# Mutating a minibinder against a dodecin domain-containing protein

The target is a dodecin domain-containing protein from Bacillota: MAVVKVLNVVGDSTVSWEDAIHKAVEEAAKTIDNISGIEVVNQTANVKNGKIVEYKANIQIAYRADQGLD

The starting design is a 91-residue minibinder: DDDSEDRFVDLDSLVRRGSIVTLELTIRHRDGSRVVVTLTFDRNKRNVFEERARINSGRRLPYRFYAYSRNGAIYVIIYVNGRLRWVVYIR

This is the structural model for those sequences.
Amino acid sequence: MAVVKVLNVVGDSTVSWEDAIHKAVEEAAKTIDNISGIEVVNQTANVKNGKIVEYKANIQIAYRADQGLD
Amino acid sequence: DDDSEDRFVDLDSLVRRGSIVTLELTIRHRDGSRVVVTLTFDRNKRNVFEERARINSGRRLPYRFYAYSRNGAIYVIIYVNGRLRWVVYIR
């Protein structure tokens, strides 16, 4: 039986929302082997002096567990 | 909202021949819609695909897919109606 588990993460980037997602996924992949997909909950940005200085992506990372229990 | 199954995109199949990847995805919407998409692409390039599919509400939504490799993983970035909604990650 496979169980889908979800990890909520906010990635950030000075480049783009896509890059923010890449960073968040890559960081999660260091400890999670079975990432199957991501849902993007929202995309926000910090603004300073009328310019976007930081992109933030709030994501839910889905992964499968072969057994839901130890 | 009865969303106890996979609420993200399912990877239904993956076939590789050298750098060419063929994959099948099922996109699951919260309204219960399922959209099945097959993509064939060179993982060493940034690939773009566009589709339109009907969802349970009867609307036809535009989808855009970007498929590529980054740091040894395949990414499929999925936009729905101009909004980035899902990312498929395949290590």

The site spans a target helix, bearing E18, I21, H22, V25 and E26, and a strand that includes I38, E39 and V40. Binder strands 5 and 6 meet the helix through Y68, R70 and Y75. Binder strand 7 pairs with the target strand, its R85 and V87 making backbone hydrogen bonds to V40 and I38.

All structures and binding effects here are inferred by computation, not observed in experiments. Each round mutates the parent, meaning the best design so far, and is compared with it.

## Round 1: R85N+Y89W

R85N+Y89W, both on strand 7, is predicted to bind worse. In the parent, R85 forms a salt bridge with target E39, and Y89 rests against target V25 and I35. Asparagine gives up the charge and tryptophan needs more room, but the variant cannot be placed reliably, so the cause stays open.

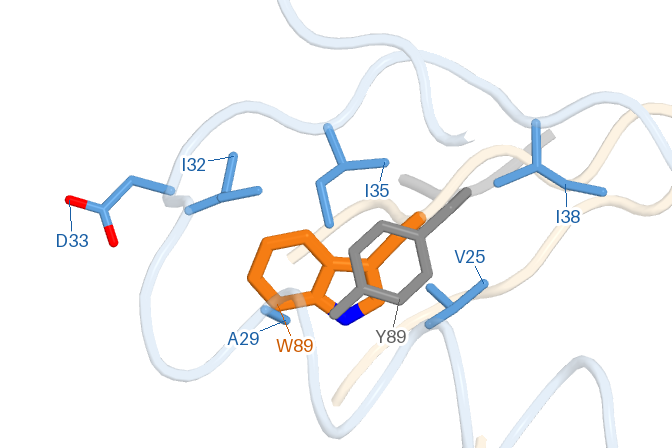
Y89W near target V25, I35 and I38, with the old side chain gray, the new one orange and target residues blue. The close-ups each come from a single predicted structure, whose polar contacts are dashed; the text counts only contacts that most of the models share.

## Round 2: R70V+V87L

With R70V+V87L, predicted binding is worse. The parent's R70 forms salt bridges with target D19 and E26 and hydrogen-bonds to H22, none of which a valine side chain can do. Binder V87 lies against target I38, where leucine may fit differently. The variant's position is uncertain, leaving both explanations tentative.

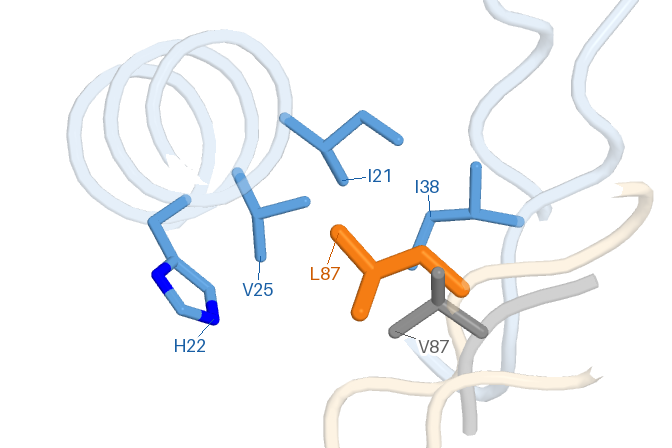
V87L near target I21, V25 and I38, with the variant superimposed on the parent's pose.

## Round 3: R30S+W86G

The R30S+W86G variant is predicted to bind worse. Binder loop residue R30 has no stable partner in this parent, while W86 lies against target E39. No dependable complex emerges, but glycine removes the ring and could loosen strand 7.

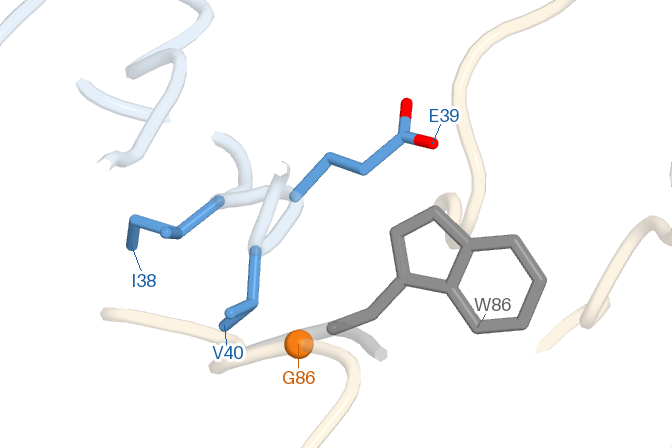
W86G beside target I38, E39 and V40.

## Round 4: R70M+I77Y

Combining R70M+I77Y worsens predicted binding. Methionine cannot keep binder R70's salt bridges, and tyrosine enlarges I77, a strand 6 residue that only grazes target E18. The binding geometry is unresolved, and the two effects cannot be separated.

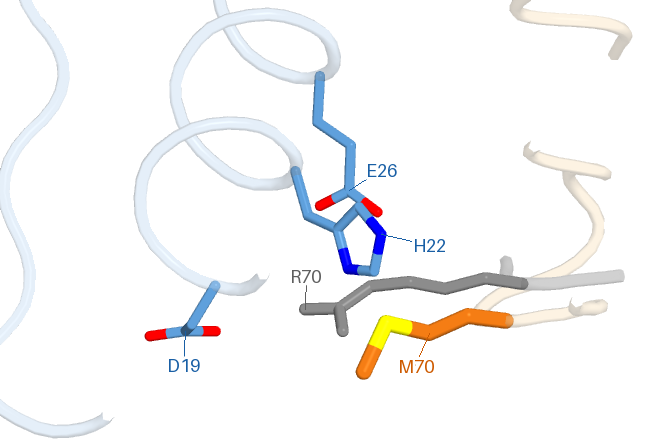
R70M near target D19, H22 and E26.

## Round 5: Y89F

Y89F alone is predicted to bind worse. It removes just the hydroxyl from a ring that meets target V25 and I35. Those nonpolar contacts do not explain the loss, and the variant has no trustworthy placement to inspect.

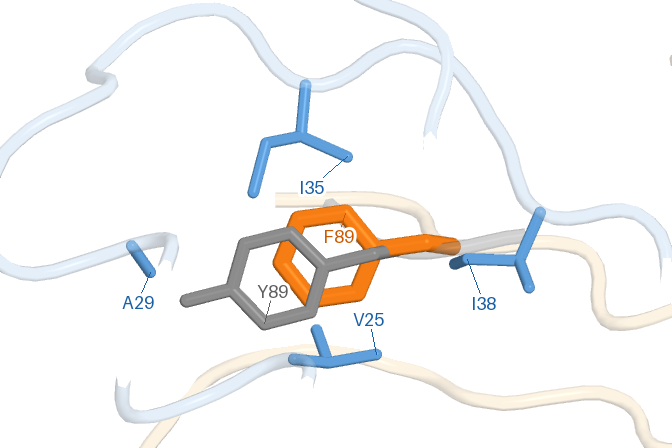
Y89F among target V25, A29, I35 and I38.

## Round 6: Y66V+I77F

Y66V+I77F is predicted to bind far better and becomes the parent. Where binder I77 only brushed target E18, F77 sits against E18, I21 and H22. Elsewhere, binder L84 reaches target Q43, and R70 loses its hydrogen bond to target H22.

The larger, flat ring plausibly fills space against the helix that isoleucine leaves open, burying more nonpolar surface. Position 66, on strand 5, makes no lasting contact either way, but Y66V could contribute indirectly, so the credit belongs to the pair.

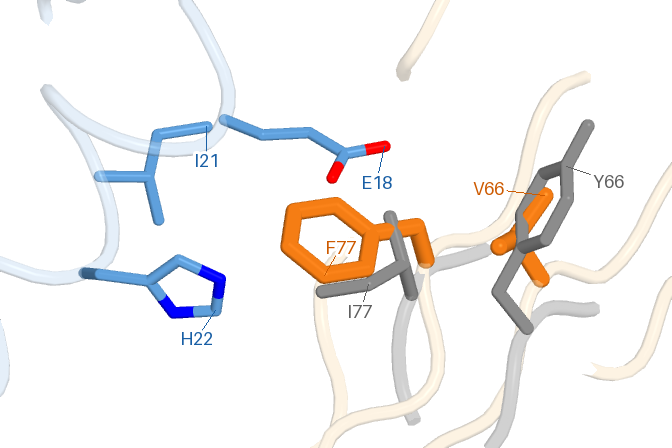
Y66V+I77F with target E18, I21 and H22.

## Round 7: Y75W+R83I

Predicted binding is better with Y75W+R83I, and both mutations are carried forward. On strand 6, W75 keeps tyrosine's contacts with target H22 and V25 and extends to E26. On strand 7, I83 gives up arginine's hydrogen bond to the backbone of target V41, while binder R70 loses its salt bridge to target D19. Wider coverage of the helix may outweigh these polar losses, though neither mutation is tested alone.

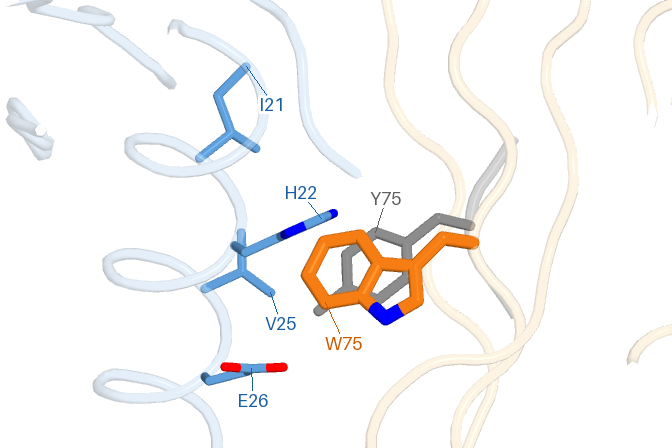
Y75W near target I21, H22, V25 and E26.

## Round 8: R46I+L84Y

R46I+L84Y is predicted to bind far worse. Binder loop residue 46 loses its salt bridge to target E18. Y84 keeps leucine's contacts with target V40 and Q43 and adds W17, E18 and I21, and binder R7 and F8 also gain partners. More contact need not mean a better fit: one possibility is that the bulky ring crowds E18 just as it loses its countercharge.

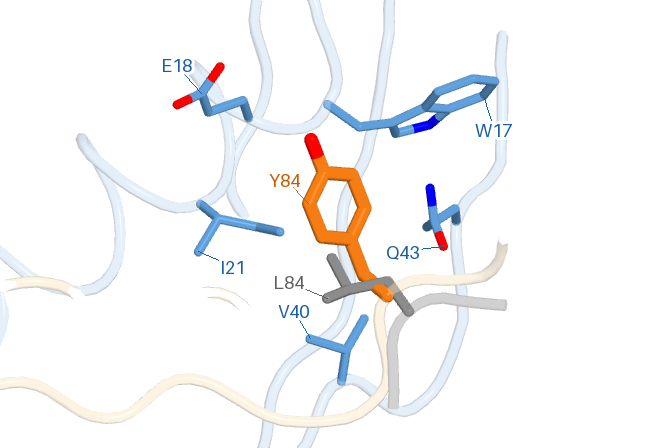
L84Y among target W17, E18, I21, V40 and Q43.

## Round 9: Y79K+R85F

For Y79K+R85F, the prediction is far worse binding. The parent's Y79, on strand 6, hydrogen-bonds to target E18, and its R85 pairs with the backbone of target V40. Phenylalanine could in principle keep that backbone bond, and lysine could attract E18. With no reliable model of the complex, the contacts leave the large drop unexplained.

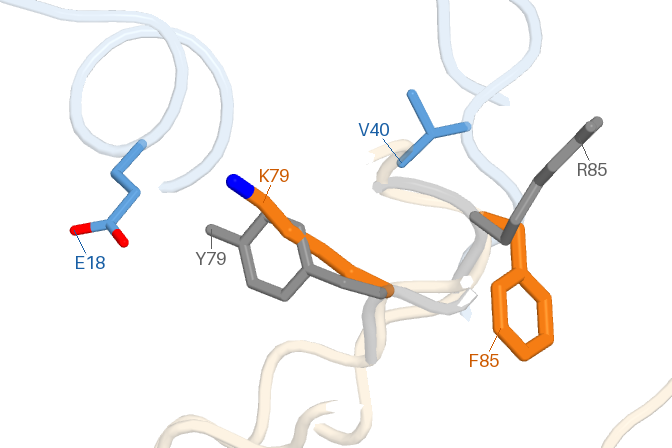
Y79K+R85F near target E18 and V40, with the variant superimposed on the parent's pose.

## Round 10: Y89H+R91G

The Y89H+R91G variant is predicted to bind worse. Binder Y89 covers target V25, A29 and I35, whereas the smaller, more polar histidine keeps only V25. Glycine erases binder R91's salt bridge to target D33 and its hydrogen bonds to the backbone of A29 and I32. Either change could loosen the hold where the target helix gives way to a loop.

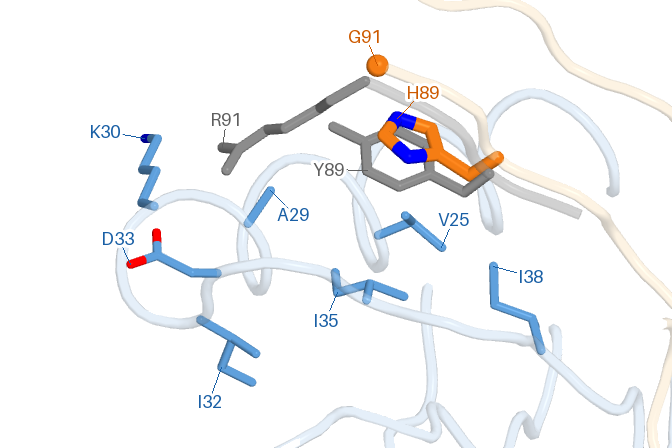
Y89H+R91G near target V25, A29, I32, D33 and I35.

## Round 11: S4A+F77P

S4A+F77P makes predicted binding worse. Binder loop position 4 has no persistent contact before or after, while P77 loses the ring's contacts with target E18, I21 and H22. Proline also lacks the backbone NH that strands use to pair. The result fits a useful role for F77, although S4A is not ruled out.

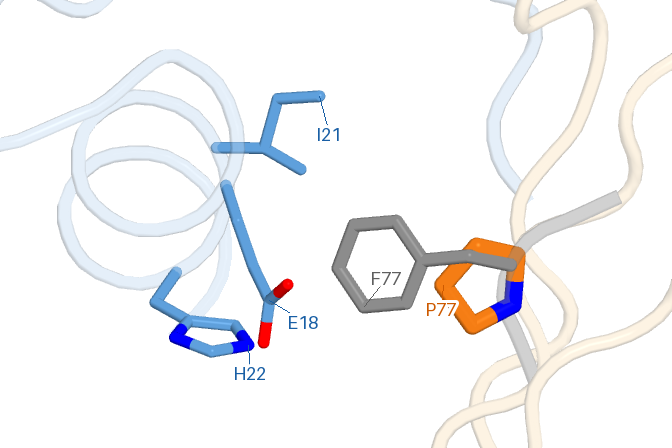
F77P opposite target E18, I21 and H22.

## Round 12: D6I

D6I is predicted to bind better and joins the parent. Aspartate at this loop position has no stable contact, and isoleucine only skims target E39. However, binder W86 now reaches target G37 and I38, and R70 settles against target E26. The benefit may be indirect, through better seating of strand 7. Removing a negative charge near E39 may also help.

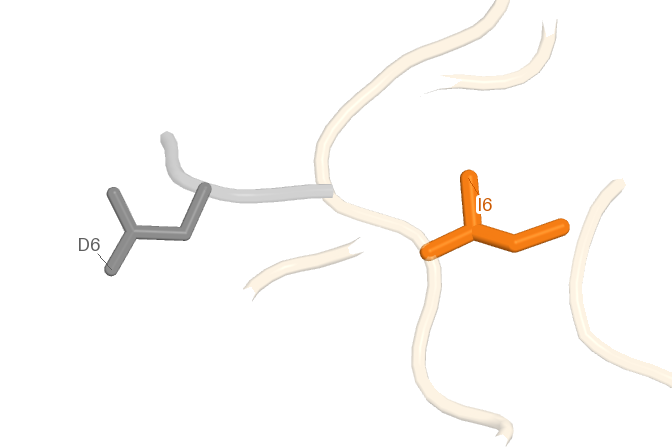
D6I, with the old binder superimposed on the new pose and no target residue close enough to draw.

## Round 13: R30E

R30E leaves predicted binding about the same and is not kept. In this parent, R30 forms a salt bridge with target E39, and glutamate makes no lasting contact. Since even a charge reversal is tolerated, that bridge probably contributes little.

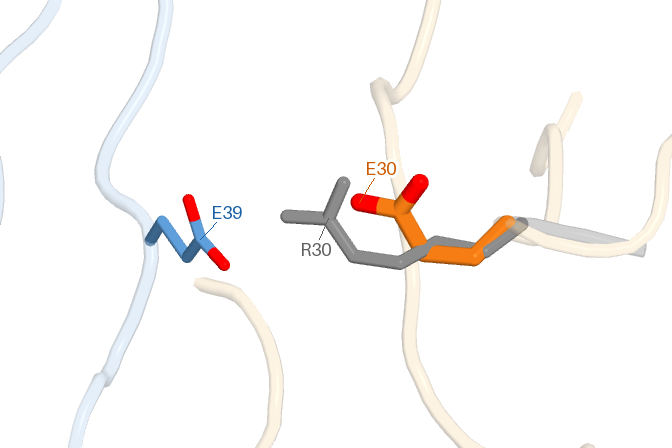
R30E with target E39.

## Round 14: L84E+R85N

L84E+R85N is predicted to bind far worse. Binder L84 lies against target V40 and Q43, whereas E84 brings a negative charge close to target E39. N85 still touches target V40 but loses the backbone hydrogen bond. Repulsion, lost nonpolar contact and weaker strand pairing could all contribute.

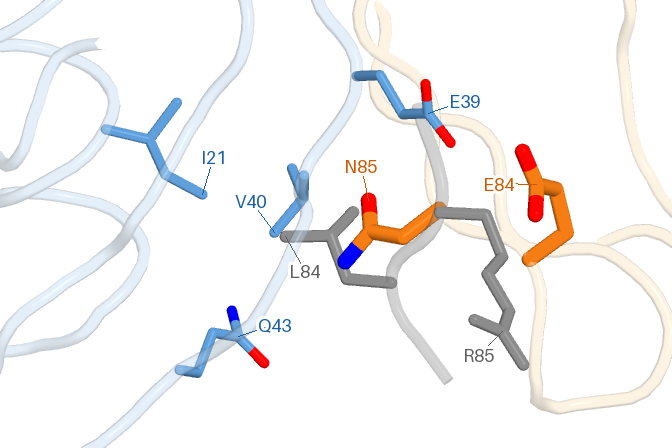
L84E+R85N near target I21, E39, V40 and Q43.

## Round 15: R46Y+W86I

Worse binding is predicted for R46Y+W86I. Y46 loses the salt bridge to target E18, and I86 keeps target E39 but misses G37 and I38, which tryptophan's broad ring reaches. Binder Y68 also leaves E18, although Y79 gains a hydrogen bond to it. Either mutation may be responsible.

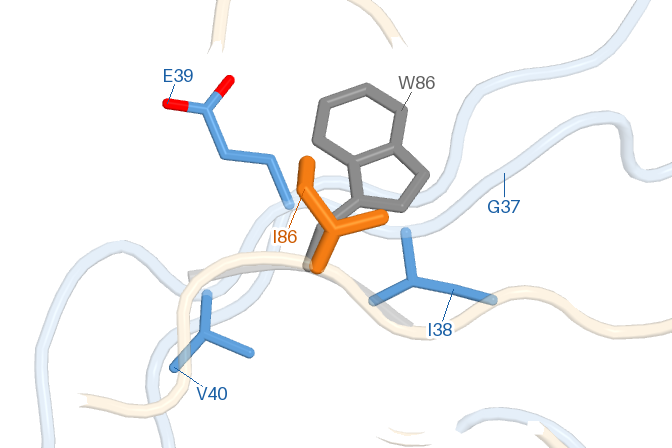
W86I beside target G37, I38, E39 and V40.

## Round 16: I6Y

I6Y is predicted to bind worse. A glancing contact with target E39 gives way to an equally faint one with target V4. Binder F8 and R91 gain contacts, but W86 loses target G37 and I38, which it acquired with D6I. Tyrosine is uncharged too, so isoleucine's advantage seems to involve shape, perhaps through the seating of W86.

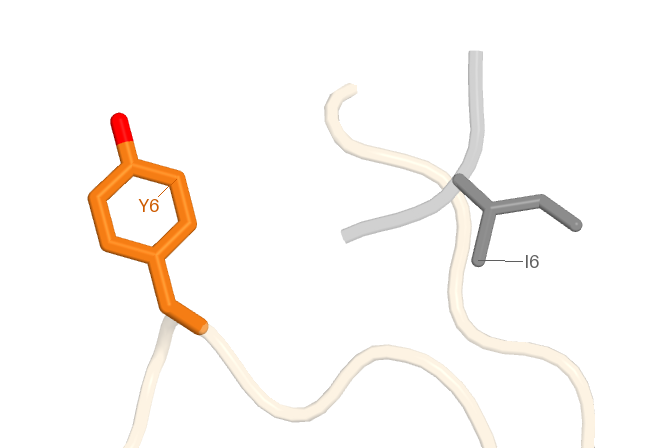
I6Y, with the old binder superimposed on the new pose and no target residue near enough to show.

## Round 17: R52I+Y89F

With R52I+Y89F, predicted binding is essentially unchanged, and the parent stays. Position 52, on strand 4, has no stable target contact, and F89 keeps tyrosine's contacts with target V25, A29 and I35. The hydroxyl looks dispensable here, unlike in round 5, perhaps because of the newer parent or R52I. Binder R46 and Y68 lose target E18 as Y79 gains it, which cautions against blaming rounds 8 and 15 on the R46 bridge alone.

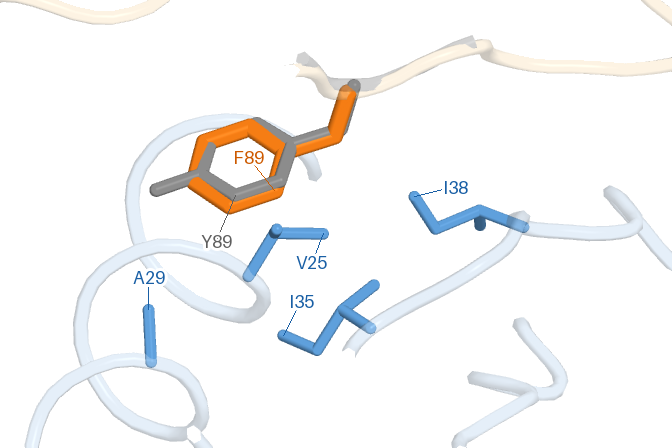
Y89F near target V25, A29, I35 and I38.

## Round 18: L25I+N44D

L25I+N44D is predicted to bind about as well as the parent and is not carried forward. Neither binder position, 25 on strand 2 or 44 in a loop, engages the target before or after. Binder R91 loses its salt bridge to target D33 at no evident cost.

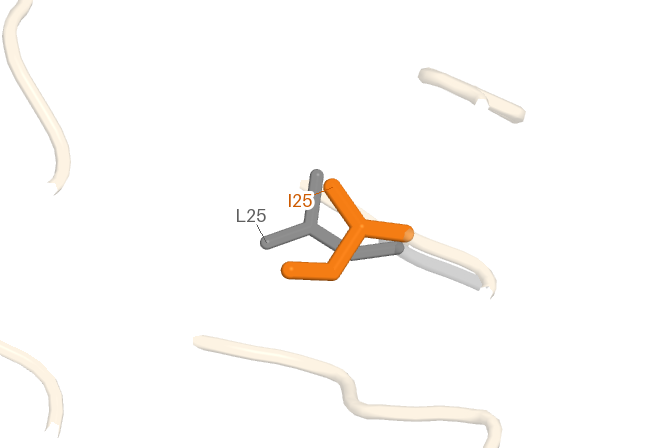
L25I, with no target residue close enough to draw.

## The final design: D6I+Y66V+Y75W+I77F+R83I

The best design overall comes from round 12 and is predicted to bind far better than the start, with a confidently modelled interface: DDDSEIRFVDLDSLVRRGSIVTLELTIRHRDGSRVVVTLTFDRNKRNVFEERARINSGRRLPYRFVAYSRNGAIWVFIYVNGILRWVVYIR

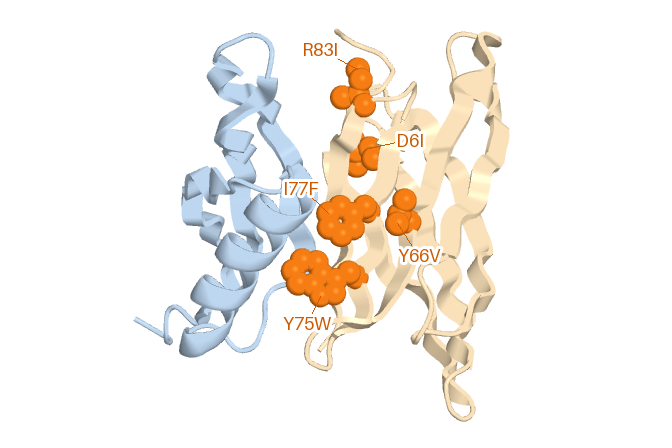
The whole final complex, with the target pale blue, the binder pale orange and side chains that differ from the start as orange spheres.

## What this target wants from a binder

Along the target helix, the predictions favor broad aromatic side chains: binder F77 against E18, I21 and H22, W75 against H22, V25 and E26, and Y89 against V25, A29 and nearby I35. Phenylalanine serves at 89 in only one of the two backgrounds tried. Around these rings, binder R46, Y68, R70, N71 and R91 offer positive charges or hydrogen bonds to an acidic surface, though some individual salt bridges appear expendable.

Along the target strand, the predictions favor backbone pairing through binder positions 85 and 87, a moderately sized nonpolar residue such as leucine at 84, and tryptophan at 86, apparently helped by isoleucine at 6.

They disfavor variants with acid or extra bulk at 84, proline at 77, smaller residues at 86, histidine at 89, nonpolar replacements for R70, or Y79K+R85F. These warnings come from paired mutations, so they apply most firmly to the combinations tried.